# Designing a minibinder against 4-oxalocrotonate tautomerase

The target is 4-oxalocrotonate tautomerase from Planctomyces sp. SH-PL62.

Target sequence: MPMYTIVIQSGSVDETAKASLAAEITALHVELSAVPKDWVHVVFQEYAPGSGFNAGEAGPLVALTAAIRSGRSADYKHRLLTSLWTLVKGATGALDEQIVVGLQEVGPGQAMEMGRVMPEVDSNVS

Starting binder sequence: GVELTPDKRLLLEMLAIAQRFPDFFRKQGQERFLEVPVTPEAVQAISDAEVERMIDDYMRLEALS

The predicted pose of the binder on its target:
Amino acid sequence: MPMYTIVIQSGSVDETAKASLAAEITALHVELSAVPKDWVHVVFQEYAPGSGFNAGEAGPLVALTAAIRSGRSADYKHRLLTSLWTLVKGATGALDEQIVVGLQEVGPGQAMEMGRVMPEVDSNVS
Amino acid sequence: GVELTPDKRLLLEMLAIAQRFPDFFRKQGQERFLEVPVTPEAVQAISDAEVERMIDDYMRLEALS
Repeated sequence: MPMYTIVIQSGSVDETAKASLAAEITALHVELSAVPKDWVHVVFQEYAPGSGFNAGEAGPLVALTAAIRSGRSADYKHRLLTSLWTLVKGATGALDEQIVVGLQEVGPGQAMEMGRVMPEVDSNVS
Repeated sequence: GVELTPDKRLLLEMLAIAQRFPDFFRKQGQERFLEVPVTPEAVQAISDAEVERMIDDYMRLEALS
């Protein structure tokens, strides 16, 4: 983990733009967290035109959810949110009212990777 | 080839990842991941107890992501 899910209207970005945004999100996470990029996952979920709504009106929507490990500081989360916003806006050209970026914190024992349940982290012991 | 248990196959993958990012593992005091060759033969030679400890150590580091 982390895992980034980007819900976006089909056809609003091409495959090159998706790859570039995924690479930028990966680099951002590595920069903020100093962890191997192998632990970062990004997936796009596309919806058909006409299935996105803003203020009850049909139109394109970009919704990014970042599932991250709990225990990061408020400062870290603020920097992550604001940086993700900038990347999504730049890659999509979406209007501010068409973008939602959110964090979802995952606690110990609530994620499984590499065939293992993620353990508790002891901050006082190696 | 060497036939590896599921845990030894997992450790082999973890070694490959670690050796692509050596500075992180070195800074975390996990140099063991940088010293084991990324080969089935080297992993097969590791005791089951050490394999389990290394997997646990790796998963704890990933909790920092």

All structures and binding effects described here are predicted by computation, and none has been measured.

## The binder's first and last helices

Round 1 changes binder glutamate 13 to aspartate in the first helix, where the glutamate only grazes target Met114. The variant ranks about level with the start, which remains the parent sequence. Asp13 has no lasting contact with the target, so shortening this peripheral side chain probably costs little.

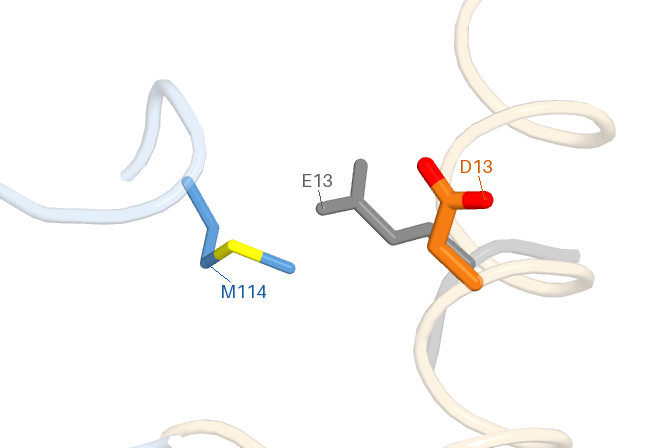
Glutamate 13 to aspartate beside target Met114, with the old side chain gray, the new one orange and target residues blue. Dashes in these pictures mark polar contacts in a single prediction; the text follows the consensus of the predictions, so the two can differ.

Round 2 changes alanine 63 to glutamate in the binder's last helix. The alanine lightly touches target Arg69, Met118, Pro119 and Val121. This ranks worse and is dropped. The model cannot place the variant reliably, but a charge may be unwelcome beside these mostly nonpolar neighbors.

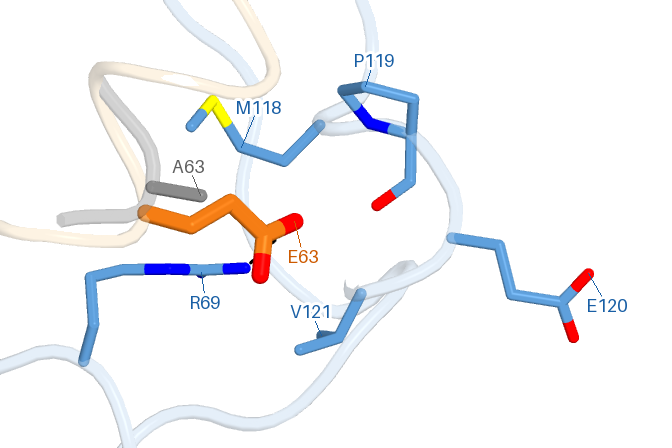
Alanine 63 to glutamate, with target Arg69, Met118, Pro119, Glu120 and Val121.

Round 3 changes binder glutamate 62 to lysine. The glutamate hydrogen-bonds to the backbone of target Met1, rests against target Trp39 and Met118, and sits near the like charge of target Glu113. The variant comes out ahead in the prediction and becomes the parent sequence. Lys62 gives up the Met1 bond, keeps Trp39 and Met118, reaches target Met114 and forms a salt bridge with Glu113. The likely gain is that repulsion becomes attraction, while lysine's hydrocarbon stem suits the surrounding nonpolar side chains.

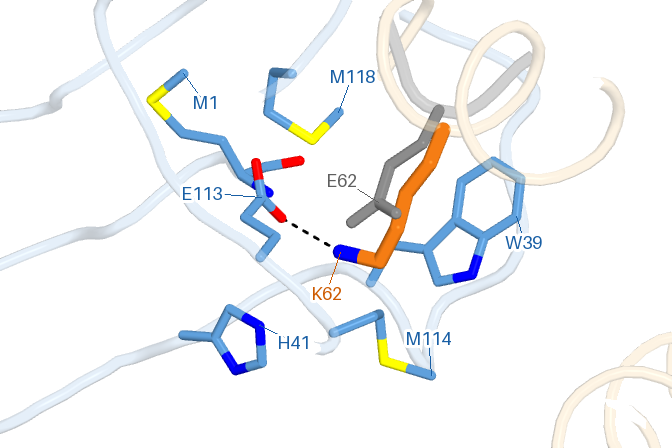
Glutamate 62 to lysine among target Met1, Trp39, Glu113, Met114 and Met118.

## Around target Pro36 and Pro119

Round 4 combines aspartate 7 to glutamate, phenylalanine 21 to leucine and isoleucine 55 to lysine. Binder Asp7 forms a salt bridge with target Arg116, binder Ile55 leans on that same arginine, and binder Phe21 covers target Pro36, Lys37 and Asp38. The set is computed to be unfavorable and is discarded. No dependable bound structure emerges. A lysine near Arg116 could be repelled, but the changes cannot be judged separately.

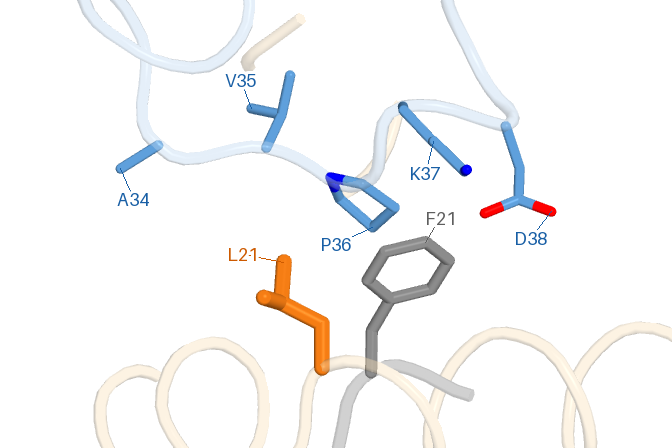
Phenylalanine 21 to leucine, with the target stretch from Ala34 to Asp38.

Round 5 changes arginine 32 to glutamine in the binder's third helix, where the arginine makes no regular contact with the target. The ranking hardly moves, and the parent sequence stays. Gln32 is also clear of the target, which probably explains the indifference.

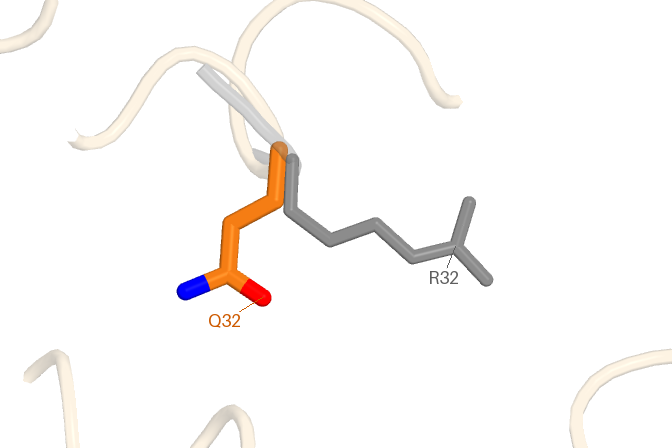
Arginine 32 to glutamine, with no target residue near enough to draw.

Round 6 pairs phenylalanine 25 to alanine with arginine 60 to proline. Binder Phe25 brushes target Pro36 and Trp39, and binder Arg60 just reaches target Pro119. By the model, this variant is far less likely to bind, and it is not kept. Its position on the target is uncertain, and such faint contacts hardly explain the loss. Damage to the fold is plausible: proline interrupts a helix's backbone hydrogen bonds, and removing an aromatic ring can leave a cavity.

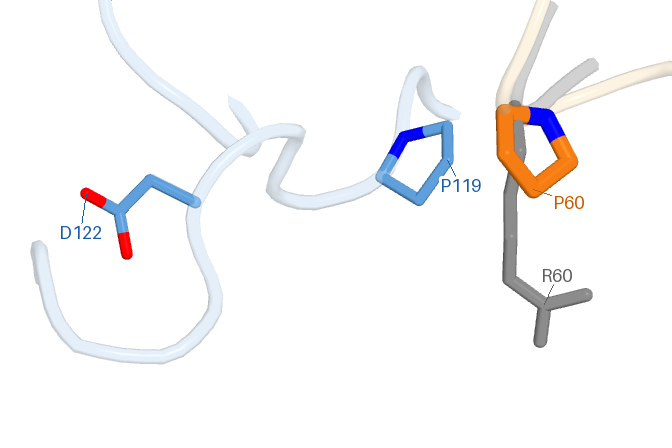
Arginine 60 to proline near target Pro119 and Asp122.

Round 7 changes binder alanine 63 to isoleucine. In the parent sequence, the alanine touches target Pro119 and its backbone hydrogen-bonds to target Arg69. The two designs rank about equally, so alanine stays. Ile63 keeps the Pro119 contact without the hydrogen bond. Since a larger nonpolar residue fits, the trouble with glutamate in round 2 was probably more its charge than its size.

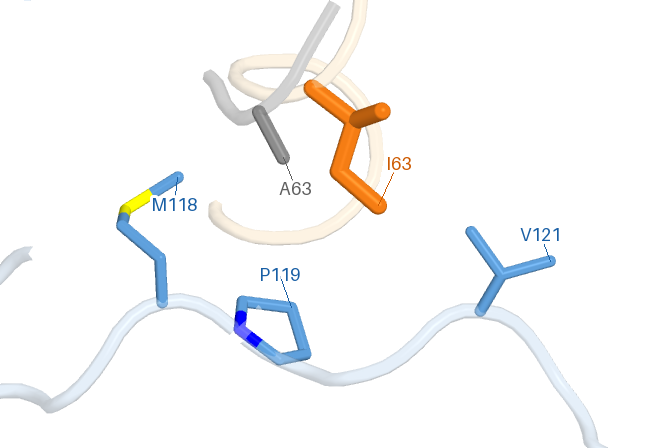
Alanine 63 to isoleucine, with target Met118, Pro119 and Val121.

## The binder's tail and first helix

Round 8 changes arginine 20 to tyrosine, isoleucine 55 to glutamine and serine 65 to tyrosine. Binder Arg20 forms a salt bridge with target Asp38, and binder Ile55 lies against target Arg116. The binder's terminal Ser65 hydrogen-bonds with target Met1, His29 and Arg72 and touches target Val35 and Trp39. The combination comes out behind and is set aside. With no trustworthy structure, the cause is open, though a lost salt bridge and a crowded terminus are both candidates.

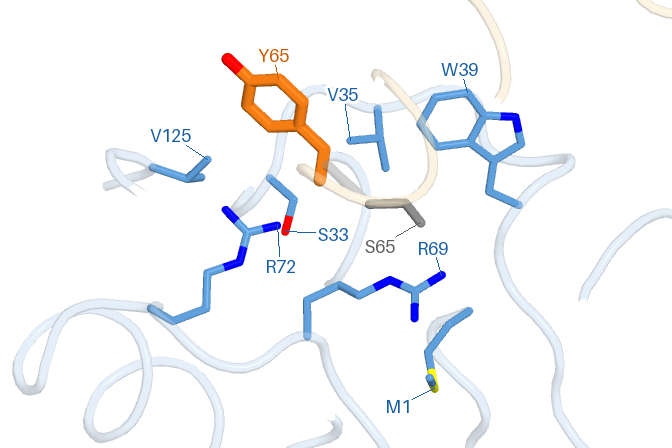
Serine 65 to tyrosine, with target Met1, Val35, Trp39, Arg69 and Arg72.

Round 9 changes binder leucine 64 to tyrosine. The leucine contacts target Val121, and its backbone hydrogen-bonds to target Arg72. The change is computed to be neutral and is not adopted. Tyr64 preserves both interactions, suggesting there is room here for a larger side chain.

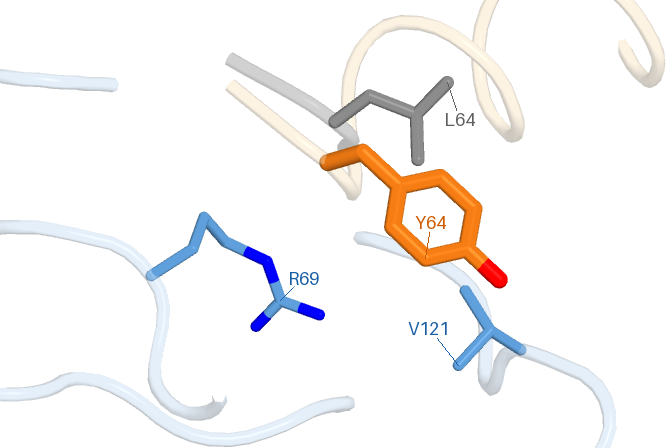
Leucine 64 to tyrosine beside target Arg69 and Val121.

Round 10 changes binder glutamate 13 to lysine, at the position that skims target Met114. The prediction is essentially unchanged, and glutamate stays. Lys13 finds no stable partner on the target. Together with round 1, this suggests that neither length nor charge matters much here.

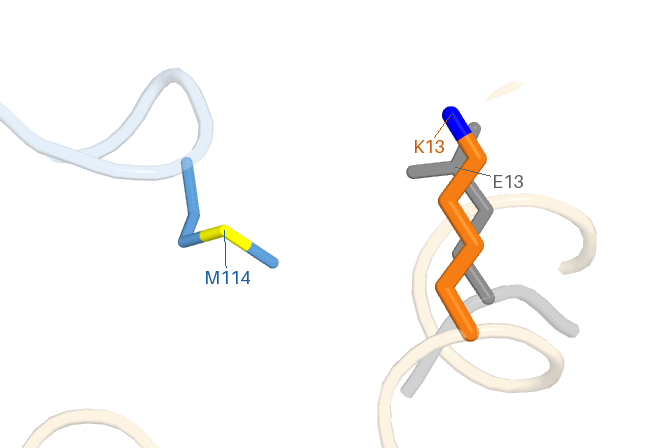
Glutamate 13 to lysine near target Met114.

## The target's Ala34 to Trp39 stretch

Round 11 changes phenylalanine 24 to asparagine in the binder's second helix, where the ring lies across target Val35, Pro36 and Trp39. The variant ranks alongside the parent sequence, which is retained. Asn24 hydrogen-bonds to the backbone of target Ala34, while binder Phe21 shifts from target Lys37 and Asp38 toward Ala34 and Val35. These new contacts may offset the lost ring.

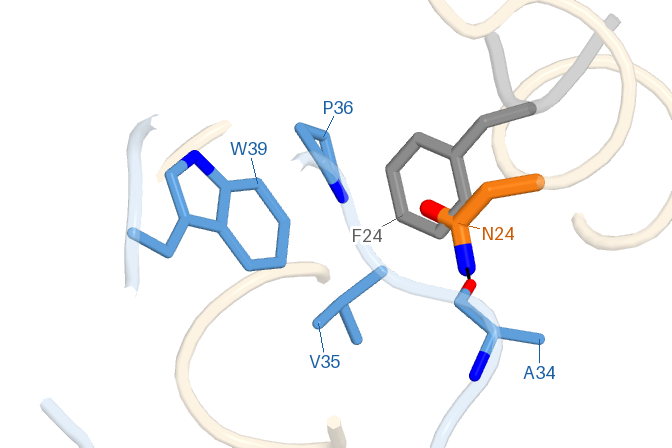
Phenylalanine 24 to asparagine, with target Ala34, Val35, Pro36 and Trp39.

Round 12 changes phenylalanine 21 to asparagine in the loop after the binder's first helix. This ring sits against target Pro36, Lys37 and Asp38. The change is computed to be favorable and joins Lys62 in the parent sequence. Asn21 still touches Pro36 and now hydrogen-bonds to Asp38. An amide can donate a hydrogen bond to a carboxylate, so it probably suits this charged spot better than a phenyl ring.

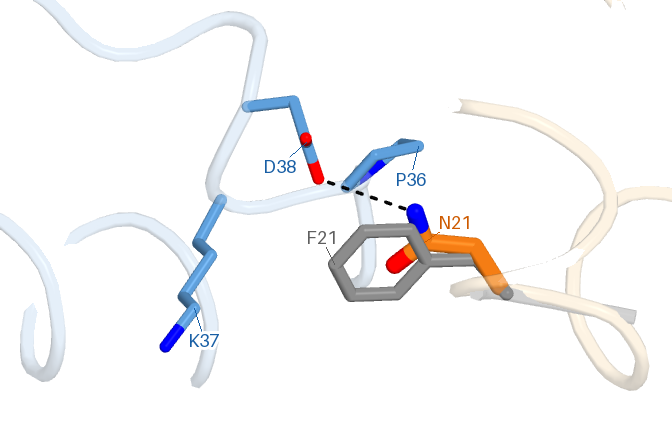
Phenylalanine 21 to asparagine facing target Pro36, Lys37 and Asp38.

## The target's Glu113 to Val121 loop

Round 13 combines methionine 59 to isoleucine with arginine 60 to tryptophan. Binder Met59 nestles among target Met114, Arg116, Met118 and Pro119, while binder Arg60 grazes target Pro119 and Val121. The pair comes out roughly even and is not carried forward. Ile59 keeps the methionine's partners and Trp60 settles against Val121, so the nonpolar contact seems to be preserved.

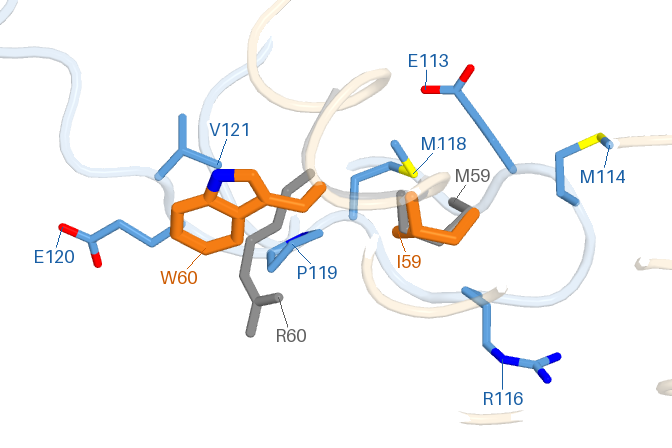
Methionine 59 to isoleucine and arginine 60 to tryptophan, with target Met114, Arg116, Met118, Pro119 and Val121.

Round 14 changes arginine 9 to glutamate and leucine 64 to serine. Binder Arg9 has no persistent target contact. Binder Leu64 touches target Val121, and in this parent sequence its backbone hydrogen-bonds to target Arg69. The variant ranks better, and both changes are kept. Ser64 makes the same contacts and Glu9 stays off the target, so the contacts do not explain the gain, and neither change can be credited alone.

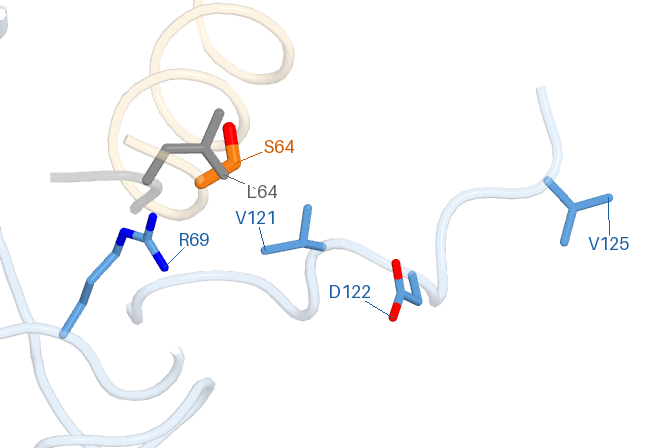
Leucine 64 to serine, with target Arg69, Val121, Asp122 and Val125.

Round 15 brings together methionine 14 to glutamine, arginine 32 to glutamine and serine 47 to proline. Binder Met14 rests on target Met114, while binder Arg32 and the loop residue Ser47 have no regular target partners. By the model, the result is more likely to bind, and it becomes the parent sequence. Gln14 only brushes Met114, which binder Lys62 now contacts, and Gln32 and Pro47 remain outside the interface. Proline might stiffen its loop, but the source of the gain is unresolved. The change at position 32 was neutral by itself in round 5.

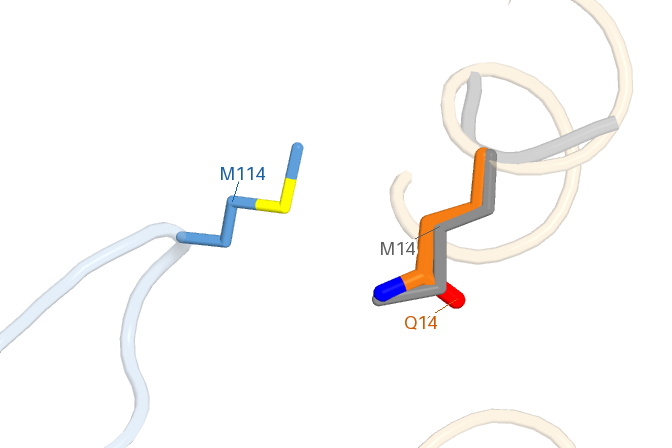
Methionine 14 to glutamine beside target Met114.

Round 16 changes isoleucine 55 to valine and methionine 59 to histidine. Binder Ile55 touches target Arg116, and binder Met59 spans target Glu113, Met114, Arg116, Met118 and Pro119. The pair falls behind in the prediction and is dropped. Val55 keeps its contact. His59 hydrogen-bonds to the backbone of Glu113 and Met114 but loses Met118, and binder Lys62 loses Met114. The new polar bonds may not repay the lost nonpolar contact, although the valine could also contribute.

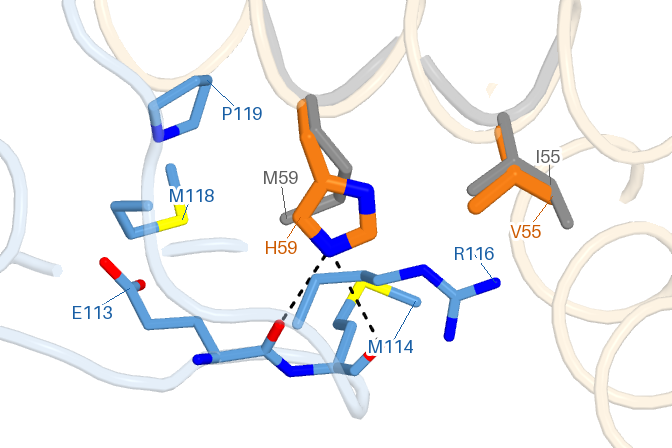
Methionine 59 to histidine and isoleucine 55 to valine, with target Glu113, Met114, Arg116, Met118 and Pro119.

## Around target Asp38, Trp39 and Glu113

Round 17 pairs arginine 20 to tyrosine with methionine 59 to isoleucine. Binder Arg20 has its salt bridge to target Asp38, and binder Met59 lies along the target loop from Glu113 to Pro119. This ranks worse, leaving the parent sequence in place. Tyr20 makes no lasting target contact, while Ile59 keeps all the methionine's partners except Glu113. Since Ile59 was tolerated in round 13, the broken salt bridge is the likelier cause, though neither change is tested alone.

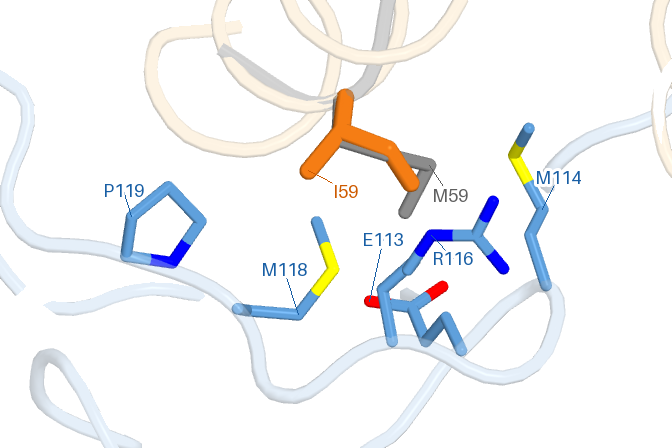
Methionine 59 to isoleucine among target Glu113, Met114, Arg116, Met118 and Pro119.

Round 18 changes lysine 62 to tyrosine and serine 65 to glutamate. Binder Lys62 pairs with target Glu113 and touches target Trp39, Met114 and Met118, while the backbone of binder Ser65 hydrogen-bonds to target Arg72. The combination is computed to be unfavorable and is not kept. Tyr62 retains the nonpolar contacts and hydrogen-bonds to Glu113 and the backbone of target Met1. Glu65 adds a salt bridge with Arg72 and touches target Val35 and Trp39. These additions may fail to replace the charge pair at Glu113, or the new glutamate may carry a cost of its own.

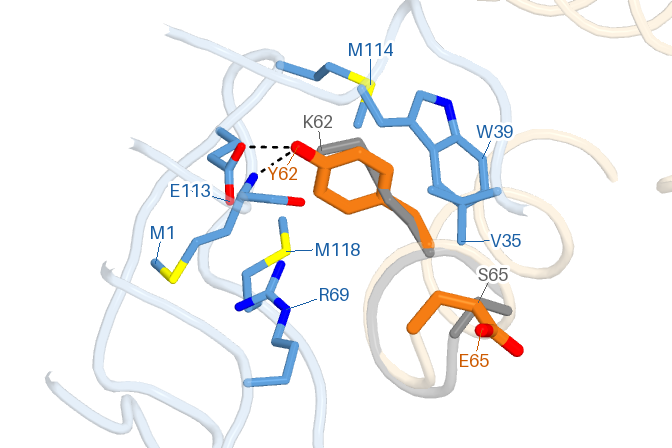
Lysine 62 to tyrosine and serine 65 to glutamate, with target Met1, Val35, Trp39, Glu113, Met114 and Met118.

Round 19 changes phenylalanine 24 to tryptophan and lysine 62 to glutamate. Binder Phe24 covers target Ala34, Val35, Pro36 and Trp39, and binder Lys62 holds its salt bridge to target Glu113 beside Trp39, Met114 and Met118. The variant comes out far behind and is discarded. Trp24 hydrogen-bonds to the Ala34 backbone but loses Val35, while Glu62 again puts a negative charge next to Glu113. Round 3 suggests that this repulsion accounts for part of the loss, and the bulkier ring may add to it.

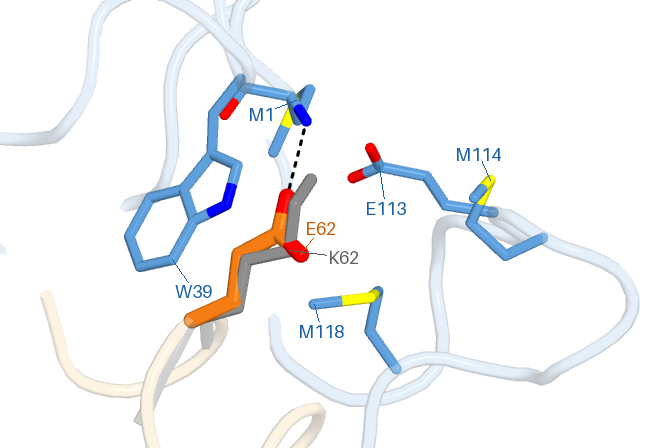
Lysine 62 to glutamate, with target Met1, Trp39, Glu113, Met114 and Met118.

## The whole interface

The best design is the one from round 15, which ranks far better than the start. It carries Glu9, Gln14, Asn21, Gln32, Pro47, Lys62 and Ser64, and its interface is predicted with confidence.

Final binder sequence: GVELTPDKELLLEQLAIAQRNPDFFRKQGQEQFLEVPVTPEAVQAIPDAEVERMIDDYMRLKASS

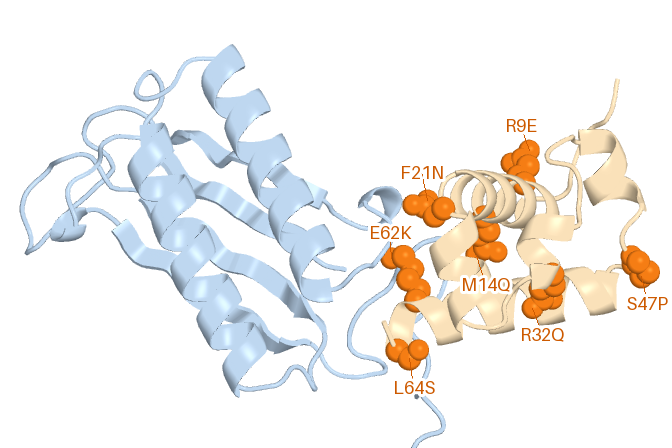
The final complex, with the target pale blue, the binder pale orange and side chains that differ from the start shown as orange spheres.

The predictions favor a binder that complements the target's acidic residues while covering the nonpolar surface beside them. The clearest preferences, each supported by a single change, are lysine at binder position 62 facing target Glu113 and asparagine at position 21 facing target Asp38. Keeping binder Arg20 paired with Asp38 also appears favorable, on less direct evidence.

Around these polar pairs, the modelled interface relies on a nonpolar side chain at binder position 59, methionine or possibly isoleucine, against target Met114, Met118 and Pro119. Binder Phe24, Tyr58 and Leu61 cover target Trp39, although position 24 also accepts asparagine and the other two are never varied. Binder Asp7 and Ile55 engage target Arg116, while binder positions 13, 32 and 64 look permissive.

The predictions argue against glutamate at binder positions 62 and 63. More tentatively, because these changes come in combinations, they disfavor proline within the last helix, loss of binder Phe25, histidine at 59, polar residues at 55 and larger residues at 65. Extra hydrogen bonds do not by themselves make a design rank better.